# Swapping residues in a minibinder against a DinB-like domain-containing protein

The target was a bacterial DinB-like domain-containing protein.

Target sequence: MHSDRDADRAELLERLRRFPDRVANLVEDLSVETLRKAGCGGQWGAVEILAYLRDFDAETLQRLERILTEDEPEISEFDPDLMAIERGYAREDPFEALAAFRELRQDLVHRLSQLGEEQWQRTARHPEFGRVTLAELIERLAQYDQDAYQRLRDVLL

Starting binder sequence: MITEQELYIEYKKAKAIIFEILSKIVKENGLSDEEARELRAEAIIALYRIYREALAEVKKEEEEAQ

Modelled complex:
């Protein structure tokens, strides 16, 4: 039991750690102009996806701190469509967004690597999913990474 | 009596429906991808305002029921 969870956590953290390099490989040879273009039908372009990744990691770091220091905190909604408009994602520098994302992800994985199982089992109240553990939130982050990766491929290919 | 959680889920469903409607408008009128991006932004702002008003009513009702 203990060794199985340790291996699962290690695999999860390694996927999270490698993800910014996978994103960089898709975009590093493309121009800012290409990365700012809207997707088909007005869907997000690459720059919006990159800015989203940065801001969701920043949100995840805040959620982590609250989960570790408060008893079952109520986490707020994160509406990426609204944030994209309010923060002007479409007009950002995509390479600056990517660089910030890499830094935040590195910090996040470092912090998660220091946690014991009791901390992974701490809970929060999610506006959509109700009571969730930290482990469940981080597993969802990994799924959102894969969704974002597919969106990047769709808009760039 | 709708809960905050149920309202949030309905907001997400409404957003998906609105995006579907906008996709038809974009095609029927031949809007560019950049024009469609702007139209989607306007729709989200309007929908979010309605959601915030509904959320305030739900919170008020939940407090009164306690």
């Amino acid at each position: 039991m203990h060794s199985d969870r340790d291996a699962d956590r290690a695999e999860l953290l390694e996927r999270l750690r490698r993800f910014p390099d996978r994103v960089a490989n898709l975009v590093e040879d493309l121009s800012v102009e290409t990365l700012r273009k809207a997707g088909c039908g007005g869907q997000w372009g690459a720059v919006e996806i990159l800015a989203y990744l940065r801001d969701f990691d920043a949100e995840t770091l805040q959620r982590l701190e609250r989960i570790l220091t408060e008893d079952e905190p109520e986490i707020s909604e994160f509406d990426p469509d609204l944030m994209a408009i309010e923060r002007g994602y479409a007009r950002e520098d995509p390479f600056e967004a990517l660089a910030a994302f890499r830094e935040l992800r590195q910090d996040l994985v470092h912090r998660l690597s220091q946690l014991g199982e009791e901390q992974w089992q701490r809970t929060a109240r999610h506006p959509e999913f109700g009571r969730v553990t930290l482990a469940e939130l981080i597993e969802r982050l990994a799924q959102y990474d894969q969704d974002a990766y597919q969106r990047l491929r769709d808009v760039l290919l | 009596m709708i809960t905050e959680q149920e309202l949030y889920i309905e907001y997400k469903k409404a957003k998906a429906i609105i995006f579907e409607i906008l996709s038809k408008i974009v095609k029927e009128n031949g809007l560019s991808d950049e024009e469609a991006r702007e139209l989607r932004a306007e729709a989200i702002i309007a929908l979010y305002r309605i959601y915030r008003e509904a959320l305030a009513e739900v919170k008020k009702e939940e407090e009164e029921a306690q």

Every structure and binding outcome described here was predicted by computation, and none was measured.

## Step 1: Asp33Asn

Asp33, on the binder's second helix, rested against the target's Gly39 and Cys40 and hydrogen-bonded to the backbone of Gly41 in the same loop. Incorporating Asp33Asn was not predicted to alter affinity, so the starting design remained the incumbent, the best design so far and the basis for the next swap.

Asparagine kept these contacts and also reached the target's Ala38, while the binder's Tyr51 stopped packing against target Glu77. The backbone hydrogen bond apparently did not need a negative charge.

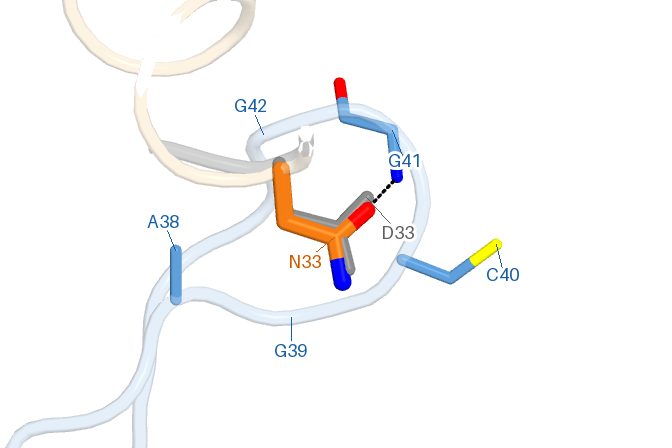
Asp33Asn beside target residues Ala38 to Gly42, with the old side chain in gray, the new one in orange and the target's residues in blue. Here and below, any dashes link polar atoms that lie close in one sampled model; the text counts only contacts that most of the models share.

## Step 2: Arg37Lys

The binder's Arg37, on helix 2, made a salt bridge with the target's Glu48, hydrogen-bonded to the backbone of its Arg36 and touched its Ala38, Gly42 and Ala90. Introducing Arg37Lys kept the predicted affinity about level, and the incumbent stayed.

Lysine preserved the salt bridge and the contacts with Ala38 and Gly42, but gave up the rest. The binder's Asp33, Glu34 and Ile44 also shed contacts. That these losses were tolerated suggests the charge pair mattered more.

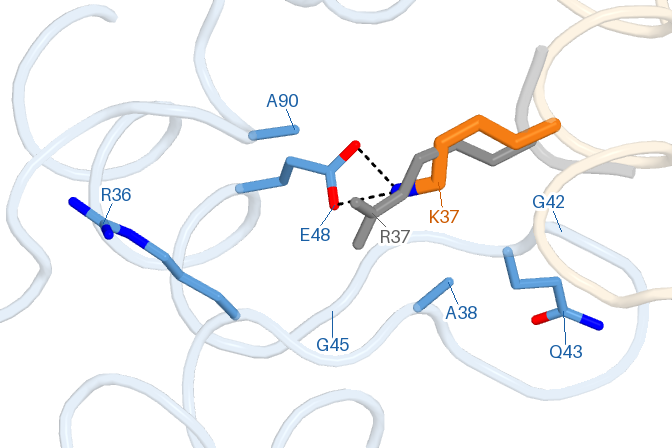
Arg37Lys with target residues including Arg36, Ala38, Gly42, Glu48 and Ala90.

## Step 3: Gln5Ser

Gln5, early in the binder's first helix, lay against target Glu128 and hydrogen-bonded to its backbone. With Gln5Ser, the design was predicted to bind much like the incumbent, and the swap was set aside.

The shorter serine bonded to the backbone of target Pro127 instead, and the binder's Tyr51 lost its packing against target Glu77. One backbone hydrogen bond to this loop may have stood in for another.

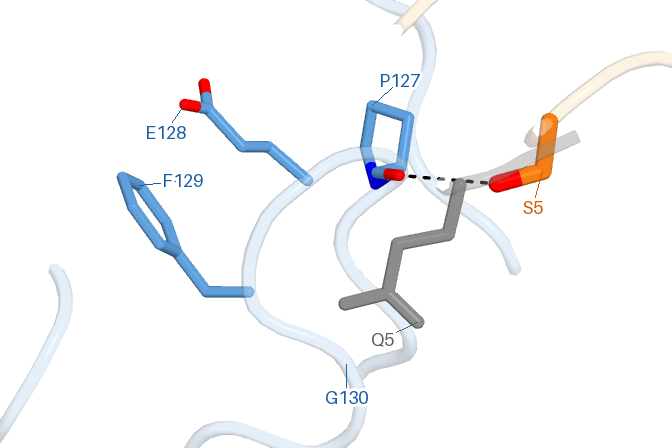
Gln5Ser next to target residues Pro127 to Gly130.

## Step 4: Tyr51Lys

Tyr51, on the binder's helix 2, leaned on target Glu77 and hydrogen-bonded to it. Following Tyr51Lys, modelled binding was essentially unaltered, so tyrosine remained.

Lysine formed a salt bridge with the same glutamate. Because this replaced the existing interactions, the gain and the loss probably cancelled.

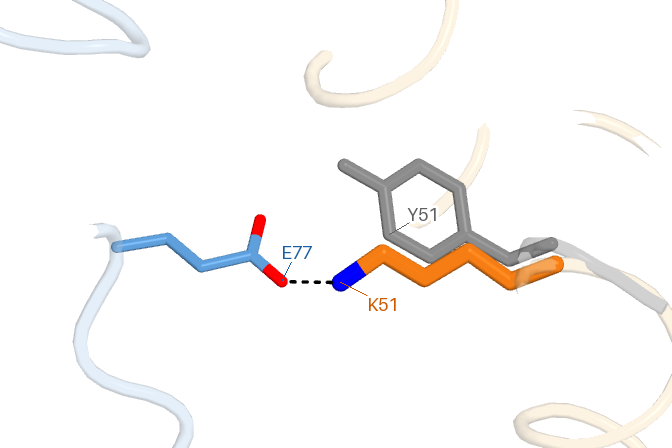
Tyr51Lys and the target's Glu77.

## Step 5: Leu55Lys

Leu55 sat one turn further along the binder's helix 2 and had no steady contact with the target. Incorporating Leu55Lys was predicted to boost affinity, and this design became the incumbent.

The lysine made a salt bridge with target Glu77, while the binder's Tyr51 kept its own hold on that residue. The likely benefit was that a previously idle position now supplied a complementary charge without displacing another contact.

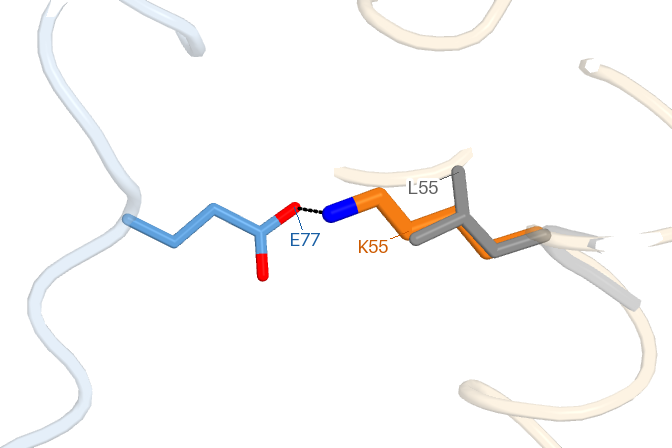
Leu55Lys and the target's Glu77.

## Step 6: Asp33Asn with Lys55 in place

In the new incumbent, the binder's Asp33 still touched target Gly39 and Cys40 and bonded to the Gly41 backbone. Introducing Asp33Asn into this binder left its computed affinity about the same, and the swap was not kept.

As before, asparagine retained those contacts and added target Ala38. The repeat supported the idea that this loop accepts either an acid or an amide of similar shape.

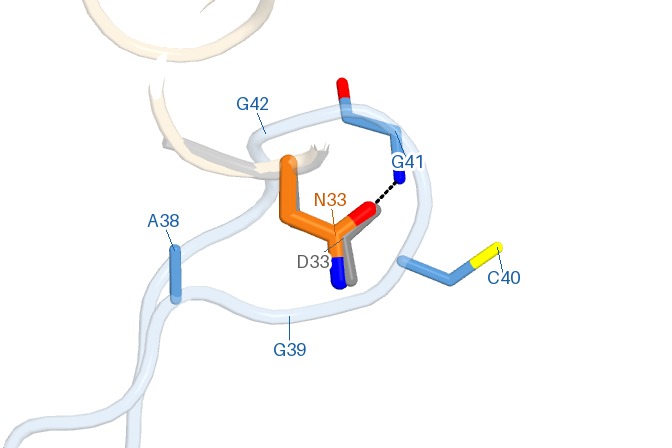
Asp33Asn alongside target residues Ala38 to Gly42.

## Step 7: Lys59Arg

Lys59, toward the end of the binder's helix 2, had no lasting partner on the target. As for Lys59Arg, the variant was expected to bind about as tightly as the incumbent, which stayed in place.

Arginine found no partner either. Trading one positive side chain for another away from the interface presumably changed little for the target.

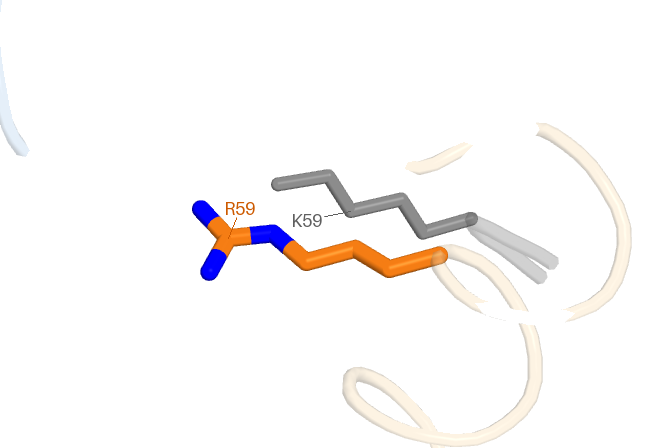
Lys59Arg, with no target residue near enough to be drawn.

## Step 8: Glu20Asp

Glu20, on the binder's helix 1, likewise made no consistent contact with the target. Following Glu20Asp, predicted binding was about unchanged, and glutamate was retained.

Aspartate carried the same charge on a shorter side chain and also stayed out of contact, which probably explains the indifference.

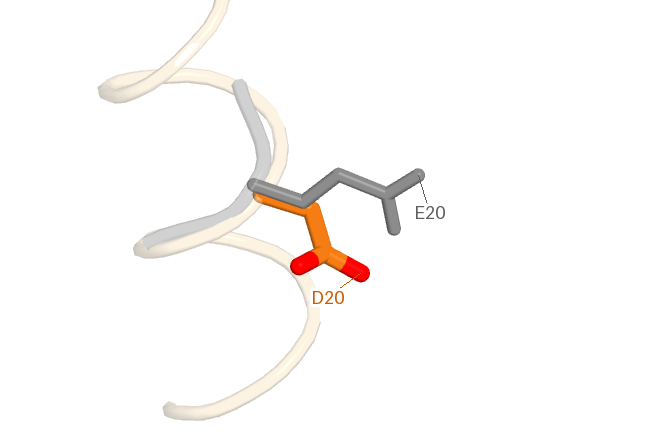
Glu20Asp, with no target residue within drawing distance.

## Step 9: Tyr8Arg

Tyr8, on the binder's helix 1, nestled against the target's Glu77, Pro127 and Glu128, spanning two loops. Incorporating Tyr8Arg reduced the predicted affinity, so the incumbent stood.

Arginine still touched Glu77, made a salt bridge with it and hydrogen-bonded to the backbone of target Phe78, but it let go of Pro127 and Glu128. The new polar bonds may not have repaid both leaving that loop and drawing a charged group out of water. An added salt bridge did not guarantee a better design.

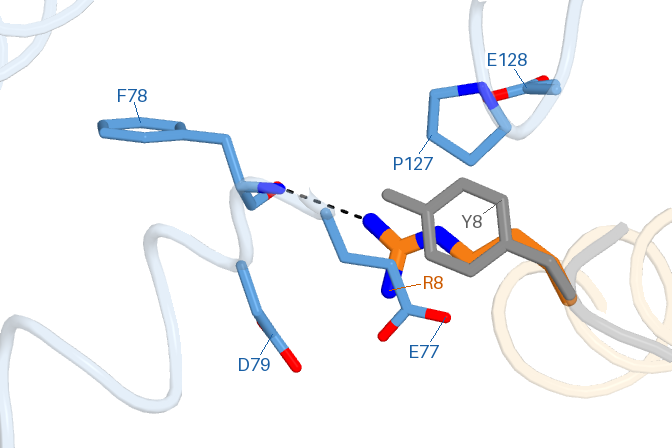
Tyr8Arg among target residues Glu77, Phe78, Asp79, Pro127 and Glu128.

## Step 10: Ala36Ile

The small Ala36, on the binder's helix 2, sat against target Gly41. Introducing Ala36Ile lowered the binder's modelled affinity, and the swap was dropped.

Isoleucine touched both Gly41 and Gly42 of the target, so broader contact did not help. Glycines expose bare backbone, and a bulky, branched side chain may have crowded this loop or held it away from the binder.

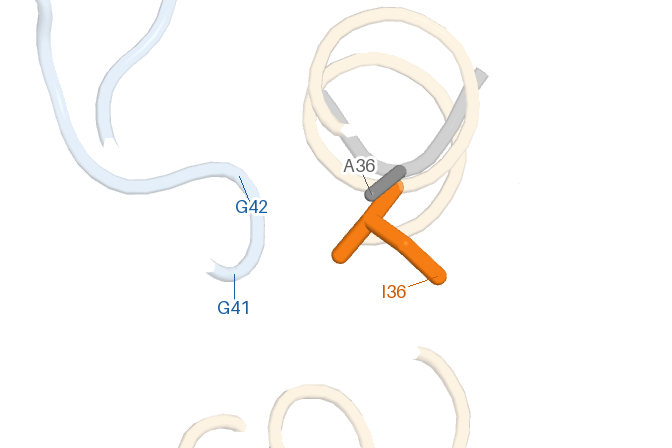
Ala36Ile facing target Gly41 and Gly42.

## Step 11: Ile44Val

Ile44, in the middle of the binder's helix 2, pressed against Asp81 and Ile85 on a target helix. With Ile44Val, the design was computed to bind much as the incumbent did, and isoleucine stayed.

Valine, one carbon smaller, reached both of the same residues. Either branched hydrophobic side chain seemed sufficient to cover this patch.

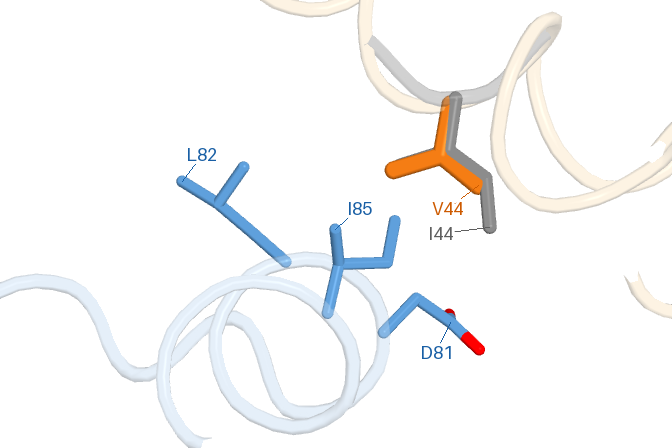
Ile44Val with target Asp81, Leu82 and Ile85.

## Step 12: Arg37Leu

In the incumbent, the binder's Arg37 paired with the target's Glu48, bonded to the backbone of its Arg36 and lay against its Ala38. Following Arg37Leu, predicted binding was reduced, so arginine was kept.

Leucine made no steady contact with the target, and the binder's Ile44 lost touch with target Asp81. That second loss had also accompanied lysine in step 2 without evident cost. Since lysine kept the salt bridge and leucine could not, a long, positive side chain was probably what this position needed.

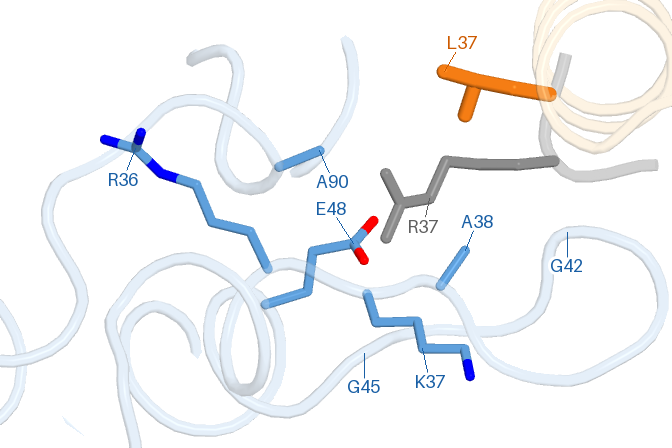
Arg37Leu with target residues including Arg36, Ala38, Glu48 and Ala90.

## Step 13: Ala36Gly

This swap removed the methyl group of the binder's Ala36, which lay against target Gly41. Incorporating Ala36Gly was predicted to raise affinity, and the design, now carrying both Gly36 and Lys55, became the incumbent.

Glycine only grazed target Gly41 and Gly42, but Val26 on the binder's helix 1 now met Gly41. Removing the side chain plausibly let the loop settle closer to both helices. Glycine usually costs a helix some stability, and here the fit seems to have outweighed that cost.

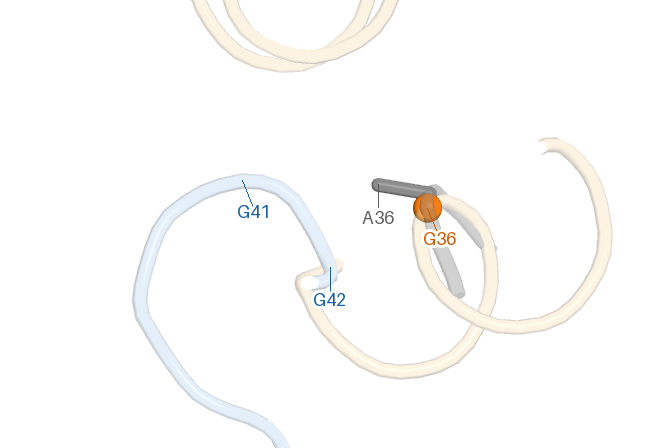
Ala36Gly facing target Gly41 and Gly42.

## Step 14: Tyr8Val

The binder's Tyr8 still lay across target Glu77, Pro127 and Glu128. Introducing Tyr8Val roughly preserved the expected affinity, and the incumbent was unchanged.

Valine touched only Glu128, so the aromatic ring appeared dispensable. Tyrosine and valine were both uncharged and both contacted Glu128, unlike the arginine of step 9. Either feature might explain the difference, although the two swaps were made on different incumbents.

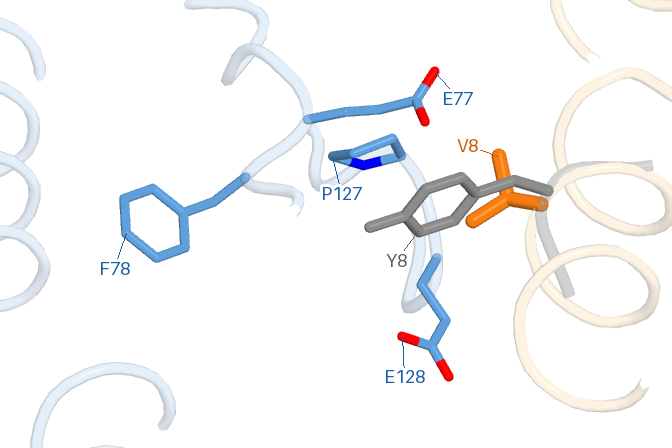
Tyr8Val among target residues Glu77, Phe78, Pro127 and Glu128.

## Step 15: Gly36Gln

The binder's Gly36 made only glancing contact with target Gly41 and Gly42. With Gly36Gln, the design was predicted to bind more loosely, and glycine remained.

Glutamine lay against Gly41, but the binder's Val26 lost that residue and its Asp33 lost target Ala38. Polar glutamine and hydrophobic isoleucine had now both fared worse than the smaller residues they replaced, which pointed to size as the likely problem.

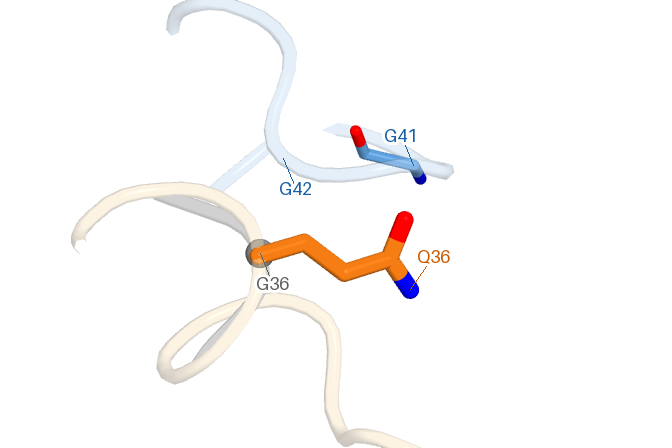
Gly36Gln facing target Gly41 and Gly42.

## Step 16: Tyr48His

Tyr48, on the binder's helix 2, rested on target Leu82. Following Tyr48His, computed binding was essentially unaltered, and the swap was not carried forward.

Histidine kept the contact with Leu82, suggesting that a smaller, more polar ring offered enough surface.

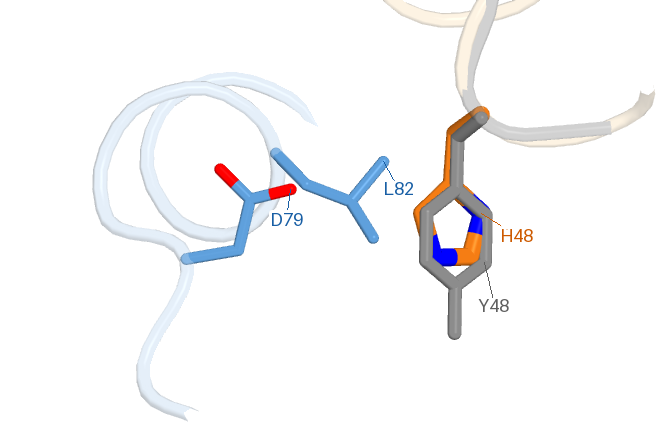
Tyr48His with target Asp79 and Leu82.

## The final design

The best design was the incumbent from step 13, which combined Leu55Lys and Ala36Gly. It was predicted to bind far better than the starting design, and its interface was modelled with confidence.

Final binder sequence: MITEQELYIEYKKAKAIIFEILSKIVKENGLSDEEGRELRAEAIIALYRIYREAKAEVKKEEEEAQ

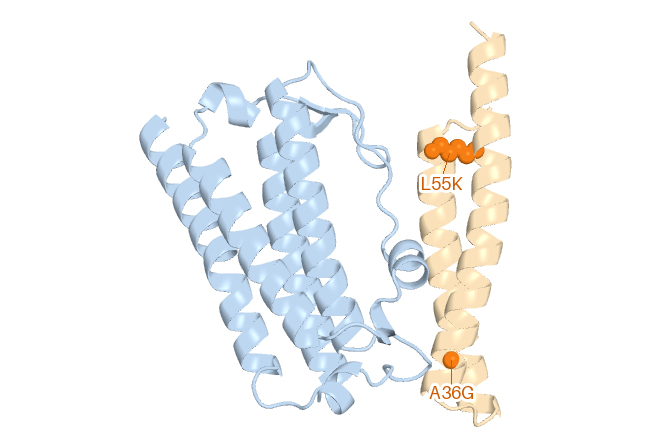
The whole final complex, with the target in pale blue, the binder in pale orange and the changed positions, Ala36Gly and Leu55Lys, as orange spheres.

## What the predictions favored against this target

The predictions favored positive side chains opposite the target's acidic residues. The binder's Lys55 paired with target Glu77, its Arg37 with Glu48, its Lys12 with Glu128, and its Lys15 with Asp79 and Asp81. Lysine served about as well as arginine at position 37, while positions 12 and 15 were never varied.

Opposite the target's glycine-rich loop, they favored leaving room. Glycine did best at binder position 36, with the binder's Val26 and Lys27 touching the loop and its Asp33, Glu34 and Arg40 hydrogen-bonding to the loop's backbone.

Hydrophobic and aromatic residues supplied much of the rest. The binder's Phe19, Ala41, Ile44, Ile45 and Tyr48 covered the target helix bearing Asp81, Leu82 and Ile85, and its Tyr8, Tyr11 and Tyr51 met the nearby loops. Smaller side chains were tolerated at binder positions 8, 44 and 48.

The predictions argued against bulk at binder position 36, against replacing the positive charge at 37 with a hydrophobic side chain, and against arginine at 8, where an uncharged residue touching target Glu128 was preferred.